Engineer: The target is a bacterial metallo-beta-lactamase domain-containing protein.

Target sequence: MILKGQQADMAGNLTVKSNVVGMIGTNSYLLINNTTKEAIIVDPGAEAGRIEKSVKDNEVTPAAILLTHGHFDHILAANELRELYGIPVCAGREEEQLLASSMLNLSTDYGCTCTVKPDRLFEDGEHVMLAGFDIEVIATPGHTGGCVCYYFEQESVLISGDTLFHNAVGRTDLATGSSKAIIQSVHRLIKQLPADTKVYPGHGAPTDIGWEEENNPYCYDIS

Starting minibinder: FQAFLDFLRELGKENPKAFFDLYRDILKAYLETPDGEVDPNVPNDEEMHQVVQVMAEVREYLRSQ

The predicted pose of the binder on its target:
């Protein structure tokens, strides 16, 4: 039973901690290497102070900030946390333009004008070593044109952002979104990843590939 | 188009195998149609989302039986 309001999951050497931040309820993740105590901050969407407290309370050293995509509710604390820890902000290459435009990333529409210039831009299929983890970057266009998922193969974890949710997929009616693209991206994830892969989305409850294969309406009849 | 969705809902309750076969064909045709092209026999983006929602409704109905 969860009594403290914050969940921590262990997957091999990886601990996944979540903080629900901002007015829209974004899951910001702290990904902890249990051996080295290095950490990765994912989608620091708001409330830099709460994310900093989580880093301090877990006694970890941040090594990088990973963005799944550039919508405002995933990025608002990125610049502050980058400066605080002296660590790179990373995103998929195709998200660079959206991150650079407060109009495209919707920050202006929500009264919180913000842009982020990544220090590293990833390509589809790229493997990167961060915080002692071998991470595969999977391009998953659809919710935005530059959405990526971060796959921790050895730990059987997928950070899916707003591409794959529990029983749903990301909306595609905003700038750079595409309905055909998100369906194709989700089908690719389901076909390529083992069924026992745990999925940590940008909003809502965690899930797994096997559940989504059998139950997600957008995943039916993947041949 | 609404009449087609109602047909799909009824088909899903009365003959689920036929419904799933038809859904597969619709989805395949949708994905094979290039962005920006119009095929009057294929759902557009908004229509396809409605078809997916009918699939979800049919699955929920069948699970409740």
């Amino acid at each position: 039973m969860i009594l403290k309001g914050q969940q921590a999951d262990m997957a091999g050497n990886l601990t996944v901690k979540s903080n629900v931040v901002g007015m829209i309820g974004t899951n910001s993740y702290l990904l902890i290497n249990n051996t080295t105590k290095e950490a990765i901050i994912v989608d620091p969407g708001a409330e830099a102070g709460r994310i900093e407290k989580s880093v301090k309370d877990n006694e970890v050293t941040p090594a990088a900030i990973l963005l799944t995509h550039g919508h405002f509710d995933h990025i608002l604390a990125a610049n502050e946390l980058r400066e605080l820890y002296g660590i790179p902000v990373c995103a998929g290459r195709e998200e660079e333009q959206l991150l650079a435009s407060s109009m495209l990333n919707l920050s202006t529409d929500y009264g919180c004008t913000c842009t982020v210039k990544p220090d590293r831009l990833f390509e589809d299929g790229e493997h990167v070593m961060l915080a002692g983890f071998d991470i595969e970057v999977i391009a998953t266009p659809g919710h935005t044109g530059g959405c990526v998922c971060y796959y921790f193969e050895q730990e059987s974890v997928l950070i899916s952002g707003d591409t794959l949710f529990h029983n749903a997929v990301g909306r595609t009616d905003l700038a750079t979104g595409s309905s055909k693209a998100i369906i194709q991206s989700v089908h690719r994830l389901i076909k390529q990843l083992p069924a026992d892969t745990k999925v940590y989305p940008g909003h809502g409850a965690p899930t797994d590939i096997g559940w989504e294969e059998e139950n997600n309406p957008y995943c039916y009849d993947i041949s | 188009f609404q009449a087609f969705l109602d047909f799909l809902r009824e088909l899903g309750k009365e003959n689920p195998k036929a419904f799933f076969d038809l859904y597969r064909d619709i989805l395949k045709a949708y994905l094979e149609t290039p962005d920006g092209e119009v095929d009057p026999n294929v759902p557009n983006d908004e229509e396809m989302h409605q078809v997916v929602q009918v699939m979800a409704e049919v699955r929920e109905y069948l699970r409740s039986q």

All structures and binding outcomes here are computed, and none has been measured.

What's Y23L+D35N+D45N+V52R likely to do to binding? Binder D35 and D45 form salt bridges with target K180, binder V52 rests against target P217 and Y218, and binder Y23 grazes target P217 and Y220.

Analyst: Likely diminish it sharply. No reliable complex is predicted. Removing both acids near K180 and pushing arginine against a nonpolar patch could each hurt, but their effects can't be separated.

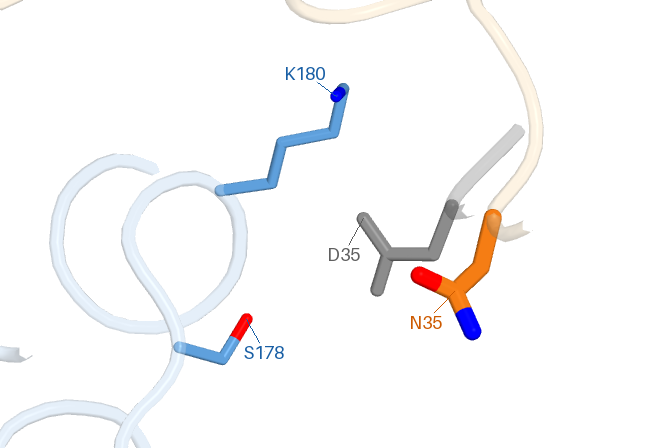
D35N is overlaid on the earlier pose near target S178 and K180, with the old side chain gray, the new orange and target residues blue. These views use one predicted model apiece and draw its polar contacts as dashes; the discussion ignores those that don't recur across predictions.

Engineer: Say we make only V52F, in helix 3 against target P217 and Y218. Gain, loss, or no real change?

Analyst: No real change is predicted. Phenylalanine keeps Y218 and trades P217 for target I183, while binder D35 loses its salt bridge. The changes may cancel out.

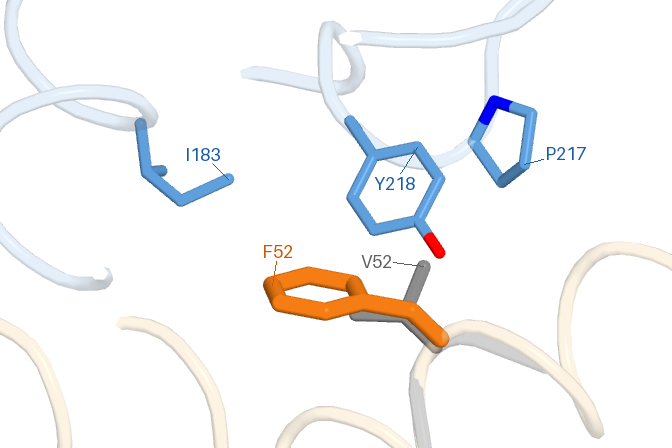
V52F is shown with target I183, P217 and Y218.

Engineer: Binder Y30 and D45 both contact target S179 and K180. True or false: Y30W+D45Y would outperform the starting design.

Analyst: False, they're predicted to tie. The binder shifts, with tryptophan against target S179 and Y218, and tyrosine reaching target R171 and D173. New packing may offset the lost hydrogen bonds and salt bridges.

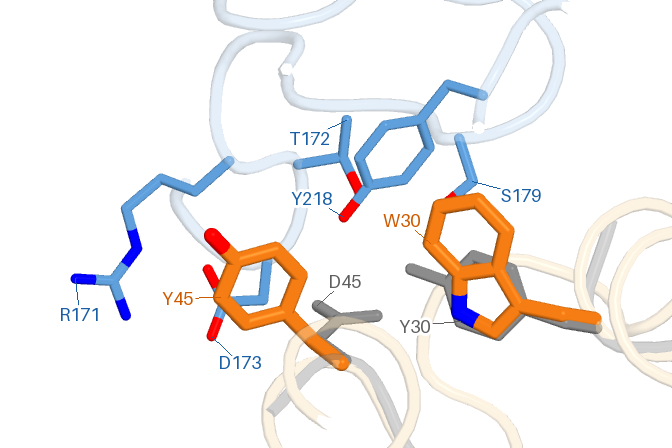
Y30W+D45Y is shown near target R171, D173, S179 and Y218, with the old binder overlaid on the new pose.

Engineer: Back at the valine against target P217 and Y218, what's the likely effect of V52I?

Analyst: Likely a gain in binding, making this the best design so far. Isoleucine keeps both partners, and binder Y23 now meets target D221. One extra carbon probably improves the fit, without sacrificing P217 as phenylalanine does.

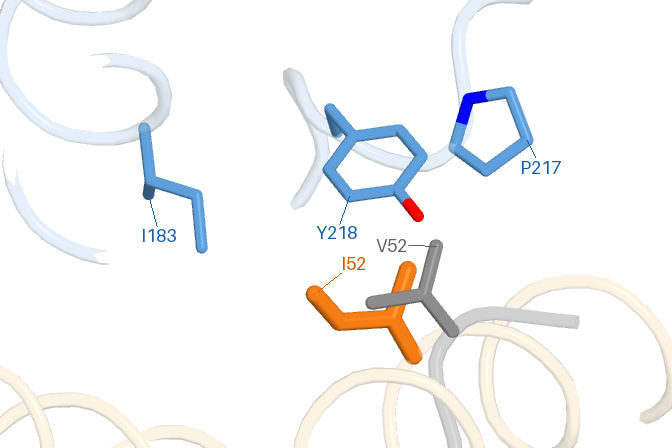
V52I is shown with target I183, P217 and Y218.

Engineer: Keeping I52, what's L31P+D35N likely to do? Binder L31, in helix 2, touches target K180, I183 and Q184, while D35, in the following loop, bonds to target S178 and K180.

Analyst: Likely diminish binding greatly. The pose shifts, proline retains I183 and Q184, and asparagine only brushes K180. Proline may distort the helix, compounding the loss of charge pairing.

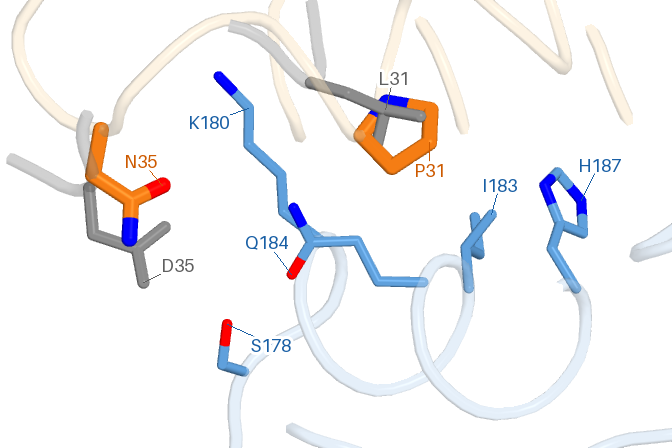
L31P+D35N is shown with target S178, K180, I183 and Q184.

Engineer: Say we introduce D35W+R59Y, replacing that same aspartate and the helix 3 arginine that bonds to target E214 and lies against target Y220. Gain, loss, or neither?

Analyst: A large predicted loss. Tryptophan hardly reaches target K180, and tyrosine settles against target N215 and P217. Both positions lose their salt bridges, as do binder R24 and D45, and aromatic packing apparently can't compensate.

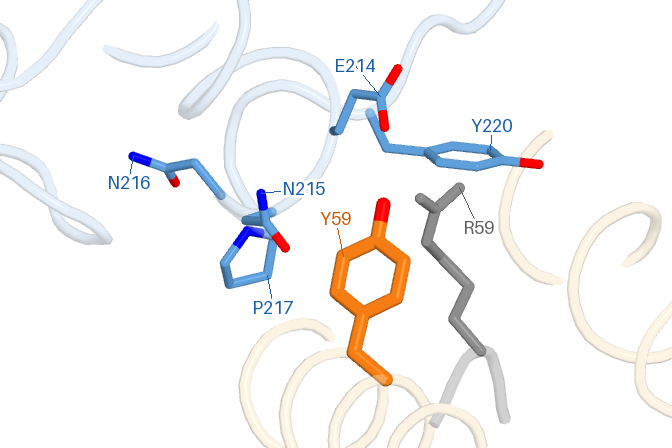
R59Y is shown with target E214, N215, P217 and Y220.

Engineer: Binder Y30, L31 and D45 all contact target K180, and binder M55 leans on target Y220. True or false: Y30M+L31A+D45E+M55K would beat the best design so far.

Analyst: False, it's predicted to fall far short, with no dependable pose. Losing the tyrosine's hydrogen bond to target S179 or putting a charge at binder position 55 might contribute.

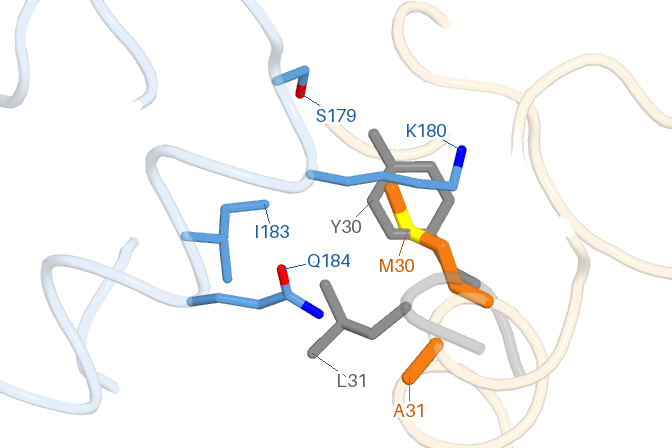
L31A+Y30M is overlaid on the earlier pose beside target S179, K180, I183 and Q184.

Engineer: What's the likely effect of H49L+M55I? In helix 3, the histidine hydrogen-bonds to target Y218 and the methionine touches target Y220.

Analyst: Likely a large loss in binding. Both new residues touch the same partners, but the hydrogen bond disappears. That may matter, or branched isoleucine may fit less well than flexible methionine.

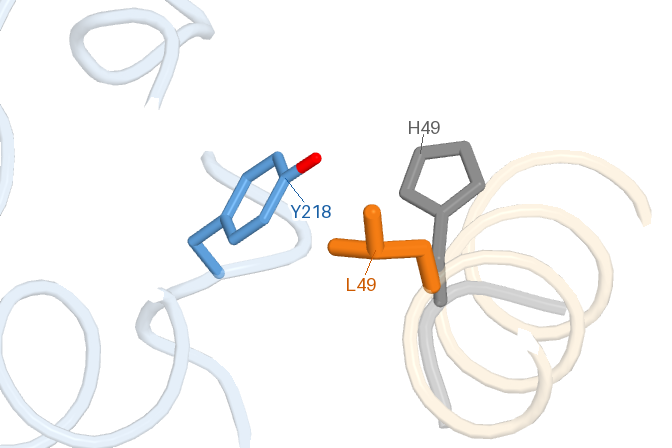
H49L is shown with target Y218.

Engineer: What's Y23F+A56R+R59Q+S64K likely to do? Binder Y23 touches target D221, binder A56 meets target P217, and binder R59 pairs with target E214. Binder S64 has no lasting contact.

Analyst: Likely enhance binding, so all four carry forward. Phenylalanine lies against target Y220, joined by binder F20 and R24. The new arginine keeps P217 and hydrogen-bonds to the backbone of target N167, while glutamine bonds to that of target N215. These contacts may outweigh the lost salt bridges, though no single replacement can be credited.

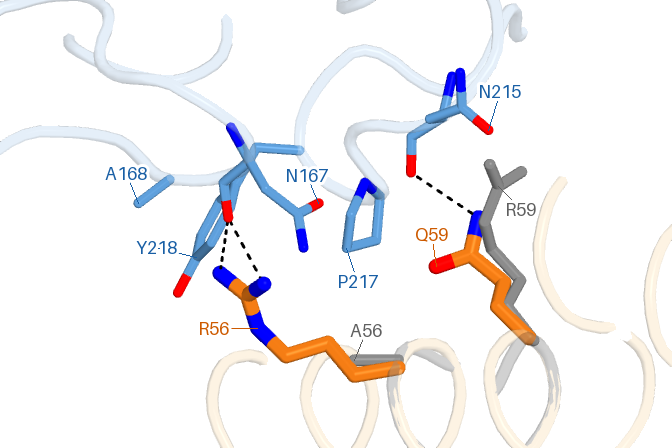
A56R+R59Q is shown near target N167, N215 and P217, with the old binder overlaid on the new pose.

Engineer: Say we add F23Y+T33S. The phenylalanine sits against target Y220, and the loop threonine just grazes target K180. Gain, loss, or no real change?

Analyst: A predicted gain, and both are kept. Tyrosine holds Y220 and adds a hydrogen bond to the backbone of target P217. Serine hydrogen-bonds to K180 through both side chain and backbone, and binder Y30 gains bonds there too. Either site could explain the improvement.

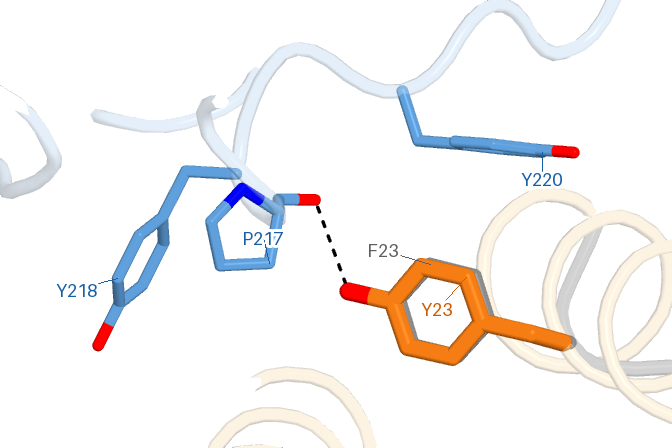
F23Y is shown with target P217, Y218 and Y220.

Engineer: Binder M55 now nestles against target P217 and Y220. True or false: M55E would outperform the best design so far.

Analyst: False, it's expected to bind far less well. Glutamate keeps both partners and even hydrogen-bonds to Y220, while binder F20 loses that ring. Partly burying a charge probably costs more than the bond repays.

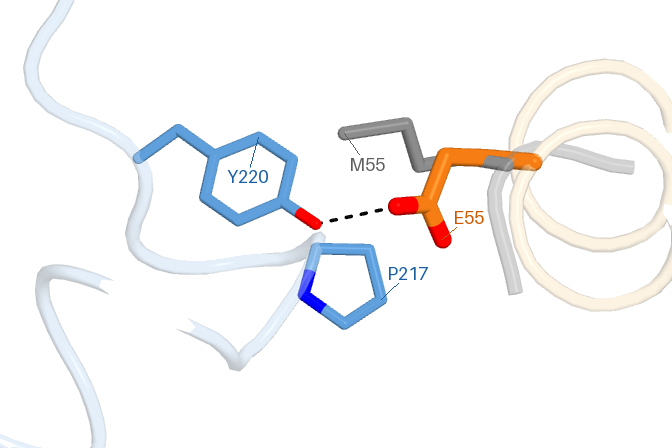
M55E is shown with target P217 and Y220.

Engineer: What's the likely effect of K28D+L31Q+D35I+Q53F? In order, the old residues touch target I222, I183, K180 and, faintly, Y218.

Analyst: Likely a large loss. Aspartate scarcely reaches I222, glutamine meets target I183, Q184 and H187, isoleucine touches K180 without a salt bridge, and phenylalanine finds no steady partner. Lost charge pairing and added polarity beside the target's isoleucines are plausible causes.

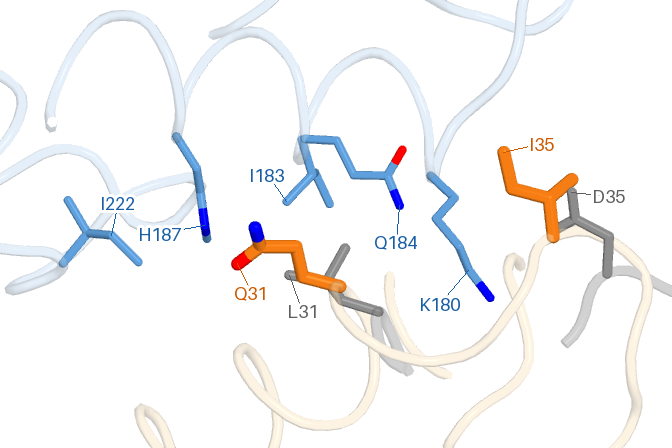
L31Q+D35I is shown with target K180, I183, Q184 and H187.

Engineer: What's L31A alone likely to do, trimming the leucine that rests on target I183?

Analyst: Likely nothing much, so leucine stays. Alanine gives up I183, but its backbone hydrogen-bonds to target Q184, and binder R24 regains a salt bridge with target D221. Leucine's bulk seems dispensable.

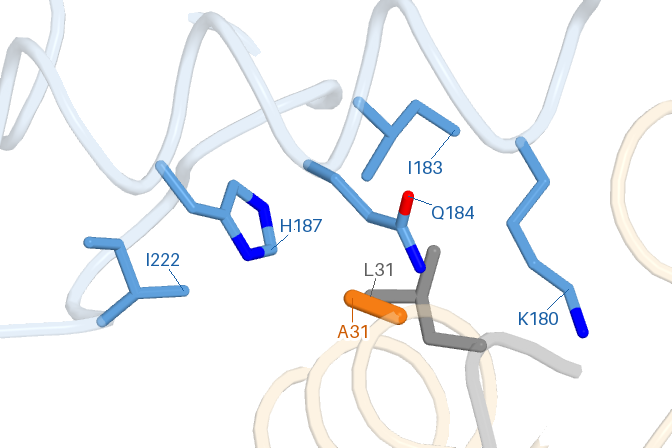
L31A is shown with target K180, I183, Q184 and H187.

Engineer: Say we make D21E+I52V+Q59R+K64S. The isoleucine touches target P217 and Y218, the glutamine bonds to target N215, and the other two lack steady partners. Gain, loss, or neither?

Analyst: A predicted loss. Valine keeps both partners and arginine bonds to the backbones of target E214 and N215, but binder F20 and Y30 lose contacts. Undoing the helpful V52I is a reasonable suspect, though it isn't isolated here.

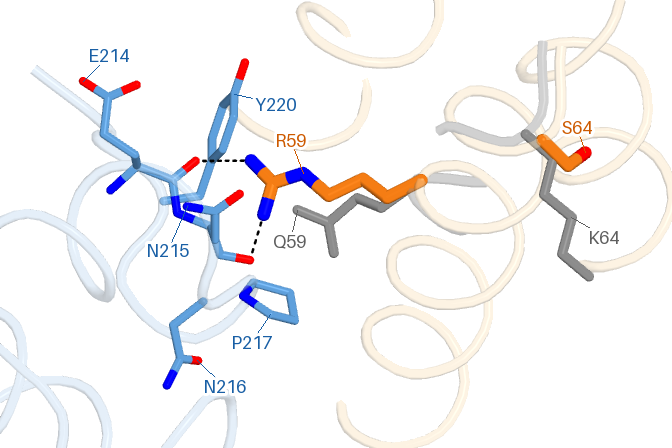
Q59R+K64S is shown with target E214, N215, P217 and Y220.

Engineer: Binder L31 touches target I183, and binder R56 contacts target N167 and P217. True or false: L31W+R56H would beat the best design so far.

Analyst: False, it's predicted to do far worse, and no convincing complex emerges. Tryptophan may be too bulky, or histidine too short to reach the N167 backbone.

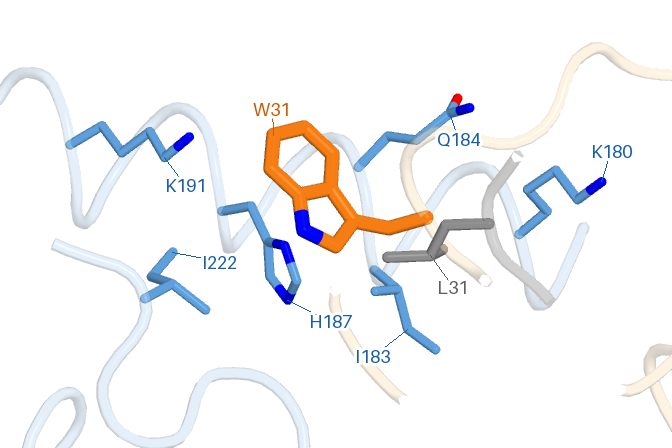
L31W is shown with target I183, Q184, H187 and I222.

Engineer: Which design comes out best overall?

Analyst: The one carrying T33S+V52I+A56R+R59Q+S64K, with binder Y23 restored. It's predicted to bind far better than the start, with a confidently modelled interface.

Final sequence: FQAFLDFLRELGKENPKAFFDLYRDILKAYLESPDGEVDPNVPNDEEMHQVIQVMREVQEYLRKQ

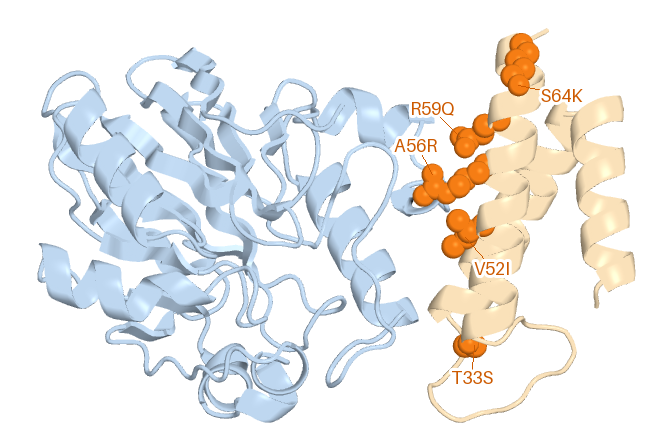
The final complex shows the target in pale blue, the binder in pale orange and side chains that differ from the start as orange spheres.

Engineer: So what does this target want from a binder?

Analyst: The predictions favor snug, uncharged packing on target P217, Y218 and Y220. The clearest evidence is for isoleucine at binder position 52 and methionine over glutamate at 55, with binder F20 and Y23 adding rings against Y220. Around that patch, they favor hydrogen-bond donors reaching the target backbone, as binder Y23, R56 and Q59 do, although none is tested alone.

At target K180, they favor polar and acidic partners: binder Y30, S33 and D35. Every variant replacing D35 fares far worse, but each carries other replacements, and its salt bridge sometimes disappears without a net penalty.

They argue against a charge at binder position 55 and, less certainly, against removing binder H49 or putting arginine at 52. Binder position 31 accepts leucine or alanine, whereas proline, glutamine and tryptophan appear only in combinations predicted to bind much more weakly.